Substitutions in an antibody Fv against a helix-turn-helix regulator

The target was a helix-turn-helix transcriptional regulator from Actinomycetota, possibly a single domain of the full protein.

Target sequence: MPTDSLGTAIRAARAAHGLSLQQVAERAGCSPGYVHKLEMDRVRTPSPRVLAGLAEALGLPYDQLMGAAGYEPLATAPTPPAMPGAIKRYSNAHIVKLLEEVQRELAAIRELLATTIRVQ

Starting Fv: VH: QVQLVESGGGVVQPGRSLRLSCAASGFTFSSYTMHWVRQAPGKGLEWVAIISIDGDRKYYADSVKGRFTISRDNSKNTLHLQMNSLRAEDTAIYYCAREVEPNDGDELDYNMGVWGQGTTVTVSS VL: QSVLTQPPSVSEAPRQRVTISCSGSSSNIGVEDVNWYQQFPGKAPKLLIYYQLIRMSGVSDRFSGSKSGTSASLAISGLQSEDEAYYYCAAVDRSLNTLVFGGGTKLTVL

Predicted starting complex, target first:
Amino acid sequence: MPTDSLGTAIRAARAAHGLSLQQVAERAGCSPGYVHKLEMDRVRTPSPRVLAGLAEALGLPYDQLMGAAGYEPLATAPTPPAMPGAIKRYSNAHIVKLLEEVQRELAAIRELLATTIRVQ
Amino acid sequence: QVQLVESGGGVVQPGRSLRLSCAASGFTFSSYTMHWVRQAPGKGLEWVAIISIDGDRKYYADSVKGRFTISRDNSKNTLHLQMNSLRAEDTAIYYCAREVEPNDGDELDYNMGVWGQGTTVTVSS
Amino acid sequence: QSVLTQPPSVSEAPRQRVTISCSGSSSNIGVEDVNWYQQFPGKAPKLLIYYQLIRMSGVSDRFSGSKSGTSASLAISGLQSEDEAYYYCAAVDRSLNTLVFGGGTKLTVL
């Protein structure tokens, strides 16, 4: 029996907490209509921000919700697609982590360039 | 304030064409699915057409298929309805309506959460 | 005749409860969500309830919706004179591939 769809997980957790769509939506920072669409598996690209709010509101692991929505796990660094045309879905958290790494490398290069120019 | 304002209604003879416009303000127009809904005098509501956020998906009521074309210009925040081969039964108030929720390319919904005040089309000899 | 059937009118005394029915089929209400619209004479419609039970922002909690099988209901408690209006249900019909509205119900507050 198939289980563990994003919508099934959200609905089951909301029912277990005795929360209305309105109450969950308020805690997750979205509309009750959006929560309804999520529970019916009608959202093609669920918002990572809303999934984070749902995880907190419903006591569900964030990585579990992100995985059910089709996002790559945070513990895995993004990799280039193995084949042409393959597409991986990256969350905002993965993108931020990569940008922070790029920022650190650029800062290091800037320091090296500044030191080299001043010596000359 | 979210606002929709229809224009372009008028009196026309059967077989003629008319183009309706809907000016949107107060929200990110390109994020919302849009609808046209009409109401004949003294009658109920009839859904007419829907258009996706990028304009690539368009669907029509059977009563207008092949005669009406919905379109949008996201750079000008306008929705349009081109009505060709008009018939007496097309006489109605035409409402522009916006979907409740923004759409990210998901399945289209039919929850008309914001409405204009309408523009009247009369098809009469 | 409408695909979704509503009573042409209902009436009830102030402060009482009224229910407006919407009867459909397995090709619409049985498998699709139901919306409810309010319309005052000379005015545009207003969405009250979507997904059969979610109230729009600003809509009083005196209004509630439900769905069972192929039928849906709009309930209005604590009736007030300003509730006098036409009420329309709507749902997508999968066999027609279109949104259908009920014929509308005129609510009179006695």
């Amino acid at each position: 029996m198939p289980t563990d769809s994003l919508g099934t997980a959200i609905r089951a957790a909301r029912a277990a907490h005795g929360l209305s769509l309105q109450q969950v939506a308020e805690r997750a920072g979205c509309s009750p209509g959006y929560v309804h669409k999520l529970e019916m598996d009608r959202v093609r690209t669920p918002s990572p921000r809303v999934l984070a709010g749902l995880a907190e509101a419903l006591g569900l692991p964030y990585d579990q919700l992100m995985g059910a929505a089709g996002y790559e796990p945070l513990a895995t660094a993004p990799t280039p697609p193995a084949m042409p045309g393959a597409i991986k879905r990256y969350s905002n958290a993965h993108i931020v982590k990569l940008l922070e790494e790029v920022q650190r490398e650029l800062a290091a290069i800037r320091e090296l360039l500044a030191t080299t120019i001043r010596v000359q | 304030q979210v606002q929709l304002v229809e224009s372009g209604g008028g009196v026309v003879q059967p077989g003629r064409s008319l183009r309706l416009s809907c000016a949107a303000s107060g929200f990110t127009f390109s994020s919302y699915t849009m609808h046209w809904v009409r109401q004949a005098p003294g009658k109920g509501l009839e859904w007419v057409a829907i258009i996706s956020i990028d304009g690539d998906r368009k669907y029509y009521a059977d009563s207008v298929k092949g005669r009406f074309t919905i379109s949008r210009d996201n750079s000008k925040n306008t929705l349009h309805l081109q009505m060709n081969s008009l018939r007496a039964e097309d006489t109605a108030i035409y409402y522009c309506a916006r979907e409740v929720e923004p759409n990210d390319g998901d399945e289209l919904d039919y929850n008309m959460g914001v409405w204009g005040q309408g523009t009247t089309v009369t098809v009469s000899s | 005749q409408s695909v979704l059937t509503q009573p042409p009118s209902v009436s009830e005394a102030p402060r009482q409860r009224v229910t407006i029915s919407c009867s459909g089929s397995s090709s619409n209400i049985g498998v699709e969500d139901v919306n409810w619209y309010q319309q005052f004479p000379g005015k545009a419609p207003k969405l009250l309830i979507y997904y059969q039970l979610i109230r729009m922002s600003g809509v009083s909690d005196r209004f509630s919706g439900s769905k069972s099988g192929t039928s849906a209901s709009l309930a209005i408690s604590g009736l007030q004179s300003e509730d006098e209006a036409y009420y329309y249900c709507a749902a997508v019909d999968r066999s027609l591939n279109t949104l259908v509205f009920g014929g509308g119900t005129k609510l009179t507050v006695l």

The site comprised the helical residues Leu21, Gln22, Pro32, Gly33, Tyr34, His36, Lys37 and Met40, together with Ser31 and the stretch from Arg42 to Thr45 in loops. Numbering runs sequentially along each chain rather than following an antibody scheme. All structures here were predicted, and every verdict on binding was computed from them, not measured.

In the starting model, heavy-chain Glu101 in CDR-H3 hydrogen-bonded to target Ser31, while heavy-chain Asp106 lay against Val43 and Arg44 and hydrogen-bonded to the Arg44 backbone. Light-chain Asp33 formed a salt bridge with target Arg42. Light-chain Tyr50, Tyr51 and Ile54 together covered the target's Leu21, Pro32, Gly33, His36 and Lys37.

The first mutant, light-chain I29D, ranked higher than the start and was kept. This CDR-L1 position made no lasting contact with the target as either isoleucine or aspartate, and the only new feature was light-chain Arg94 approaching the like-charged target Arg42. Extra negative charge may have suited the basic site, but the contacts did not explain the gain.

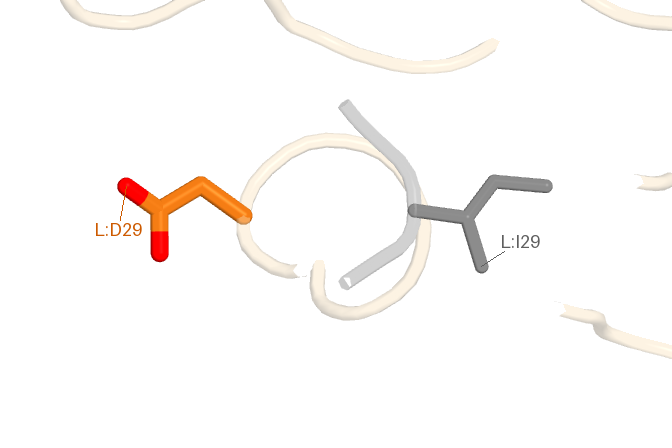
Light-chain I29D, with the old binder laid onto the new pose, the old side chain gray and the new one orange; target residues, blue in these close-ups, are too distant to be drawn here. In every panel, a dashed line is a polar contact in that particular model; some don't hold up in repeat predictions, and the text doesn't count them.

Heavy-chain E101N/D106Y with light-chain D33T/Y51R was predicted to be severely damaging, and no reliable binding pose emerged. The replaced residues had held the target's Ser31, Val43, Arg42 and the patch around His36. Removing three carboxylates and adding an arginine beside target Lys37 plausibly spoiled the charge match, though no one substitution could be blamed.

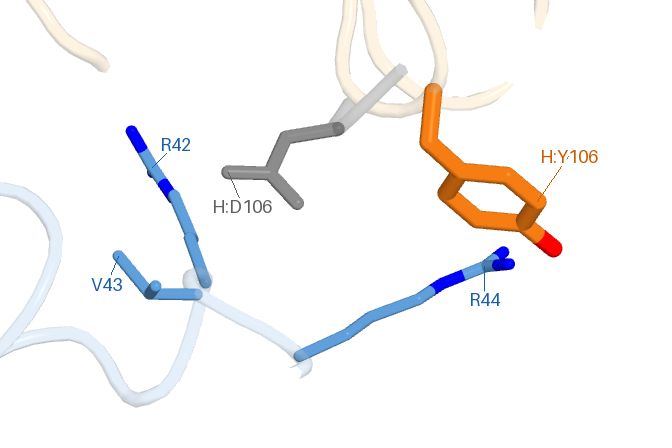
Heavy-chain D106Y, with the mutant laid onto the earlier design's pose, beside target Arg42, Val43 and Arg44.

Light-chain D33A alone ranked lower than the best design so far and also left the pose uncertain. Alanine could not replace the aspartate's salt bridge to target Arg42, which suggested that this ion pair helped to position the Fv.

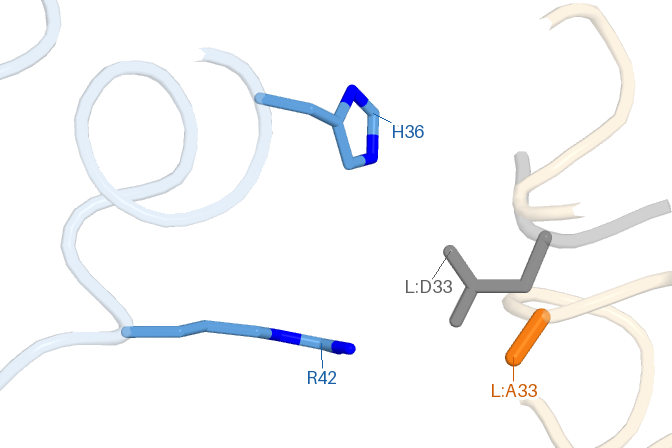
Light-chain D33A with target His36 and Arg42.

Light-chain Q52Y/V92T was predicted to be advantageous, and both substitutions were carried forward. Gln52 in CDR-L2 had made no persistent contact, whereas the tyrosine just reached target His36. Position 92 in CDR-L3 stayed out of the interface. Nearby, light-chain Ile54 gained packing against His36 and light-chain Glu32 against target Met40. Fuller coverage of this helix was a reasonable explanation, although the two substitutions were not tested separately.

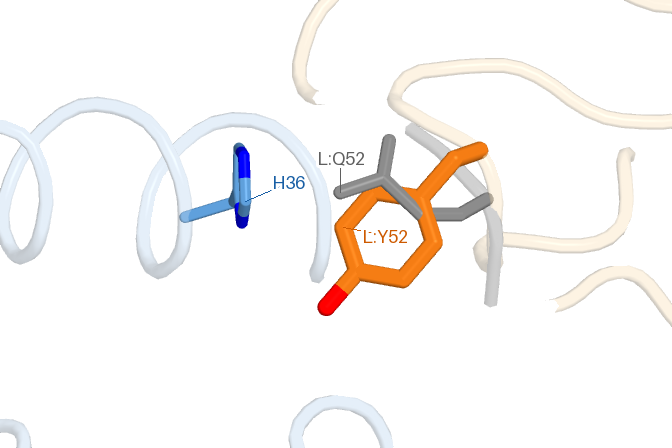
Light-chain Q52Y with target His36.

Heavy-chain D104Y/G105V/D106S with light-chain L53F ranked lower and was dropped. The pose shifted, with heavy-chain Tyr104 resting on target Tyr34 and heavy-chain Val105 meeting target Arg104, far along the sequence from the site. Heavy-chain Ser106 only brushed the loop that the aspartate had packed against and hydrogen-bonded. Light-chain Phe53 added target His36 to its Leu21 contact, while light-chain Tyr51 traded Gly33 for Met40 and light-chain Glu32 lost Met40. The new hydrophobic contacts apparently did not make up for a less acidic CDR-H3 with a looser hold on the loop.

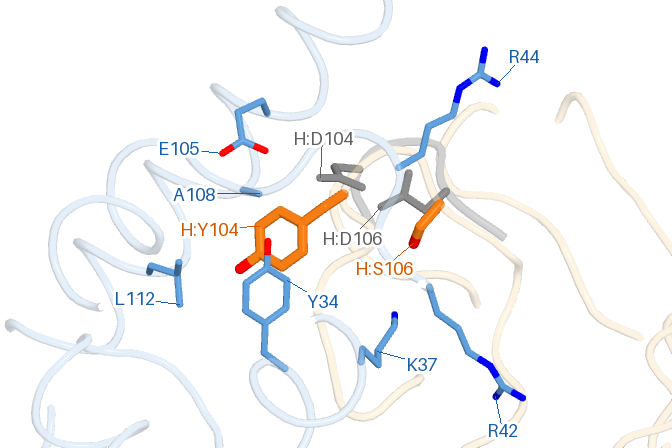
Heavy-chain D106S and D104Y, with the old binder laid onto the new pose, among target Tyr34, Lys37, Arg42, Arg44, Glu105, Ala108 and Leu112.

Light-chain D29L/L53N/I54F ranked far lower, with no dependable pose. Asp29 had by then been skimming target Met40 and Arg42, Leu53 had rested on Leu21, and Ile54 had fitted against Leu21, Pro32 and His36. A phenyl ring may have been too bulky for that spot, but the lost charge at position 29 or the asparagine at 53 could also have contributed.

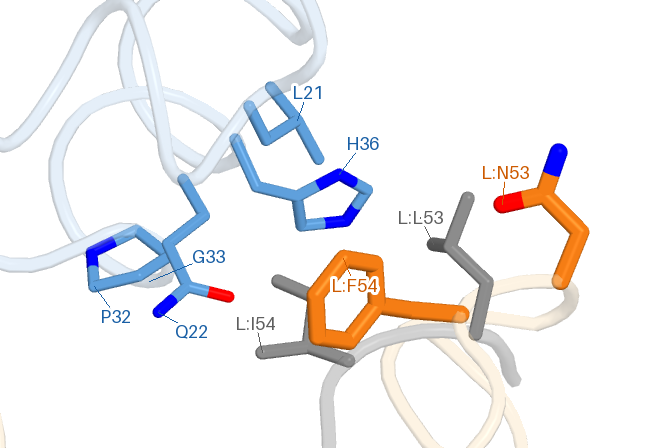
Light-chain I54F and L53N with target Leu21, Gln22, Pro32, Gly33 and His36.

Heavy-chain P102E with light-chain M56P/T98I was predicted to be advantageous and became the best design so far. None of the new side chains made steady contact, and of the old ones only heavy-chain Pro102 had grazed the target, at Lys37. The changes appeared in neighboring residues. Heavy-chain Glu101 gained a hydrogen bond to the target Gly33 backbone, and heavy-chain Asp104 packed against Tyr34 and paired with Lys37. Light-chain Tyr50 and Ile54 lost their contacts with Gly33 and His36, respectively. Replacing the proline might have let CDR-H3 settle differently, but the credit belonged to the set.

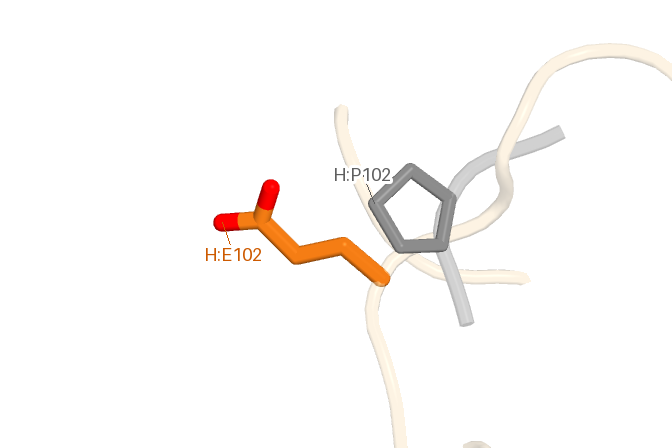
Heavy-chain P102E, with no target residue near enough to be drawn.

Heavy-chain D109H ranked lower. The aspartate in CDR-H3 had formed a salt bridge with target Lys37. Histidine still lay against Lys37 and also reached Arg42, but made no ion pair. The likely trouble was a larger side chain lodged between two positive groups with no negative charge to offer them.

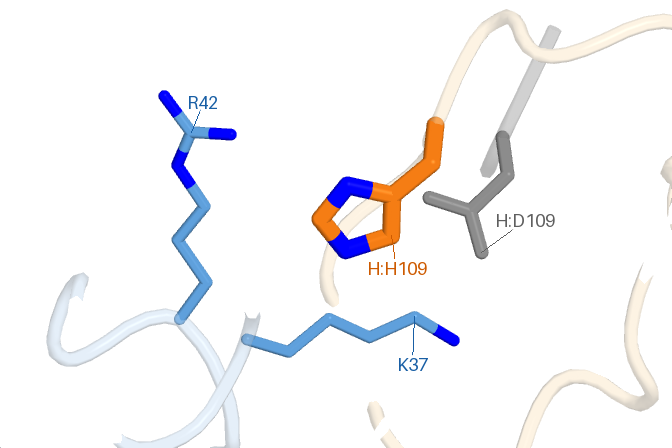
Heavy-chain D109H with target Lys37 and Arg42.

For light-chain I54R the prediction was heavily damaging, and the model no longer settled on a pose. Isoleucine had sat against the nonpolar target residues Leu21 and Pro32. A long, charged side chain was probably a poor fit there, and together with the earlier phenylalanine mutant this pointed to a preference for a compact aliphatic residue.

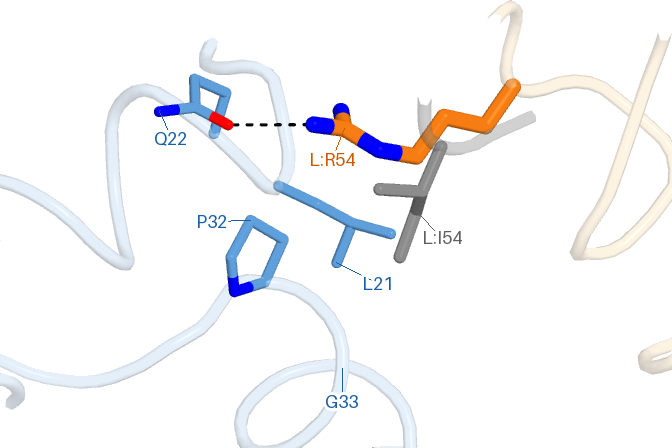
Light-chain I54R with target Leu21, Gln22, Pro32 and Gly33.

Next door, light-chain L53S was predicted to be tolerated, ranking about level with the best design so far, which stayed unchanged. The leucine's packing against target Leu21 gave way to glancing contact with Leu21 and Gln22. That packing therefore seemed to contribute little.

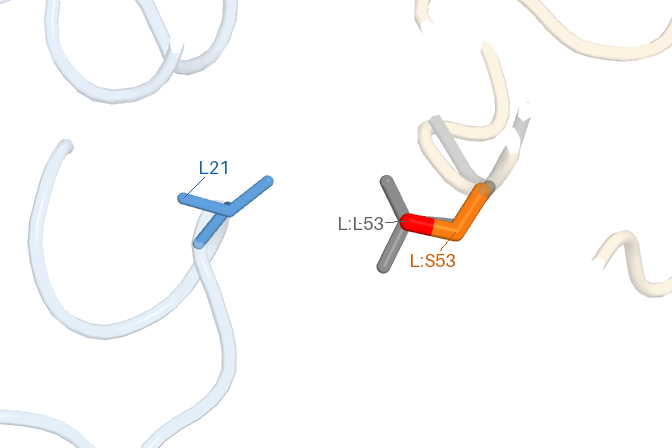
Light-chain L53S with target Leu21.

Heavy-chain V100D was predicted to be damaging. Neither residue made sustained contact with the target. Heavy-chain Glu107 gained a salt bridge to target Arg42, but heavy-chain Glu101 lost its bond to Gly33, and heavy-chain Asp104 lost both Tyr34 and Lys37. The valine may have supported the shape of CDR-H3, and adding negative charge was evidently not enough in itself.

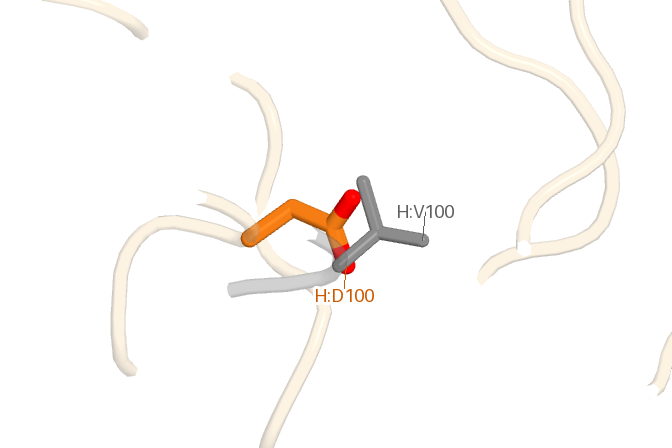
Heavy-chain V100D, with no target residue near enough to be drawn.

Heavy-chain D104E/D106E/D109P with light-chain R55K also ranked lower. Heavy-chain Glu104 kept target Tyr34 but not the salt bridge to Lys37, and heavy-chain Pro109 made no stable contact, so Lys37 lost both of these acidic partners. Heavy-chain Glu106 paired with the target Arg44 side chain but gave up the backbone hydrogen bond and the Val43 contact. Light-chain Lys55 only grazed target Gln22, as the arginine had. The losses at Lys37, or a proline constraining the loop, could have explained the result.

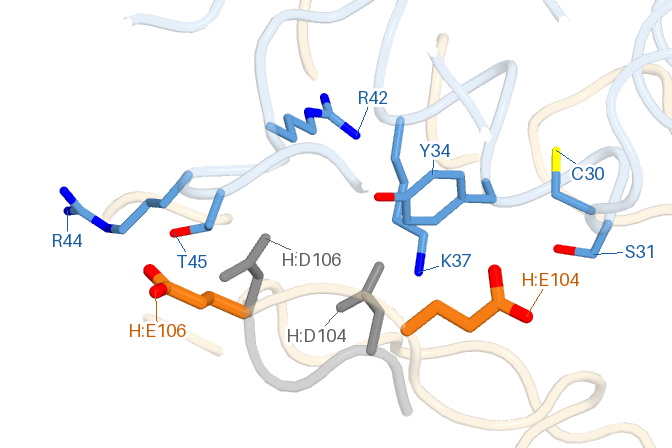
Heavy-chain D106E and D104E with target Cys30, Ser31, Tyr34, Lys37, Arg42, Arg44 and Thr45.

Heavy-chain I53A/G105D/D109S with light-chain L53S ranked higher, and all four substitutions were kept. Heavy-chain position 53 in CDR-H2 remained away from the target, heavy-chain Asp105 came lightly against target Arg44, and light-chain Ser53 again skimmed Leu21 and Gln22. Heavy-chain Ser109 gave up the salt bridge to Lys37, so that pair was dispensable here, with heavy-chain Asp104 still in place. Target Arg42 gained salt bridges from heavy-chain Glu107 and from light-chain Glu32, which left Met40. Light-chain Asp33 added a hydrogen bond to target His36. The richer network around Arg42 may have outweighed the loss, although its cause was not isolated.

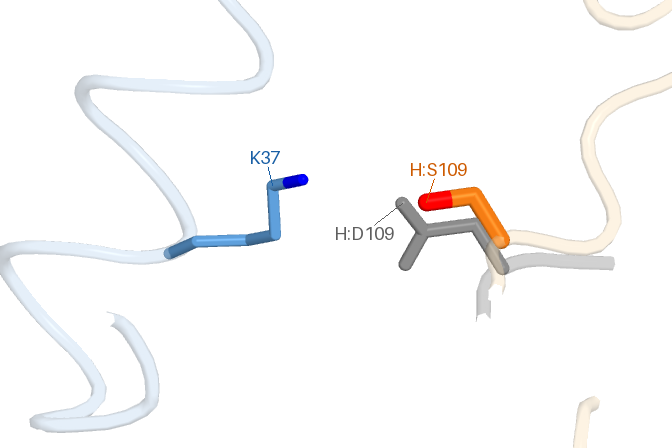
Heavy-chain D109S with target Lys37.

Heavy-chain D106E on its own was predicted to be advantageous and was kept. The aspartate had touched target Val43 and hydrogen-bonded to the Arg44 backbone. Glutamate retained both interactions and added a hydrogen bond to the Thr45 backbone, along with packing and a salt bridge at Arg44. The backbone of heavy-chain Asp105 also bonded to Arg44. One more methylene apparently let the residue serve the target's main chain and side chain together. The same substitution had appeared in a lower-ranked mutant, where its companions or the different background presumably masked the benefit.

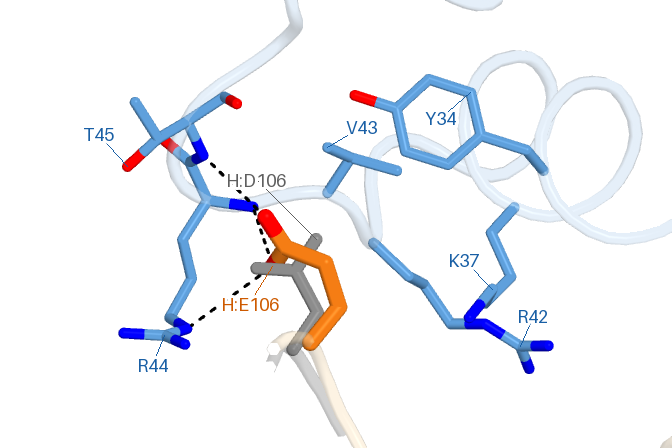
Heavy-chain D106E with target Tyr34, Lys37, Arg42, Val43, Arg44 and Thr45.

That mutant was the best design overall, ranking far higher than the start, with a confidently predicted interface. It carried heavy-chain I53A/P102E/G105D/D106E/D109S and light-chain I29D/Q52Y/L53S/M56P/V92T/T98I.

Final Fv: VH: QVQLVESGGGVVQPGRSLRLSCAASGFTFSSYTMHWVRQAPGKGLEWVAIISADGDRKYYADSVKGRFTISRDNSKNTLHLQMNSLRAEDTAIYYCAREVEENDDEELSYNMGVWGQGTTVTVSS VL: QSVLTQPPSVSEAPRQRVTISCSGSSSNDGVEDVNWYQQFPGKAPKLLIYYYSIRPSGVSDRFSGSKSGTSASLAISGLQSEDEAYYYCAATDRSLNILVFGGGTKLTVL

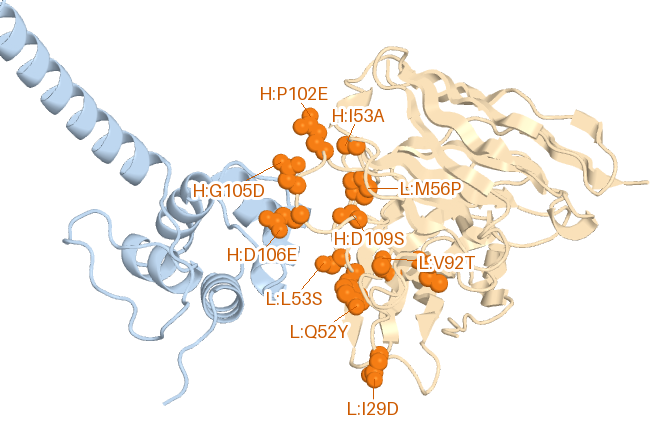
The whole final complex, with the target in pale blue, the binder in pale orange and side chains that differ from the start as orange spheres.

Overall, the predictions favored well-placed carboxylates facing the target's basic residues. Light-chain Asp33, joined by light-chain Glu32 and heavy-chain Glu107, held Arg42. Heavy-chain Asp104 paired with Lys37 and lay against Tyr34, and heavy-chain Glu101 bonded to Ser31 and the Gly33 backbone. At heavy-chain 106, glutamate was preferred in the final background for engaging the loop from Val43 to Thr45. On the helical side, the models favored keeping light-chain Tyr51 and Tyr52 against His36 and the compact, nonpolar light-chain Ile54 against Leu21 and Pro32, while serine sufficed at light-chain 53 and heavy-chain 109. They disfavored removing the acid at light-chain 33, arginine at light-chain 54, histidine at heavy-chain 109, aspartate in place of heavy-chain Val100, and combinations that stripped several acids from CDR-H3.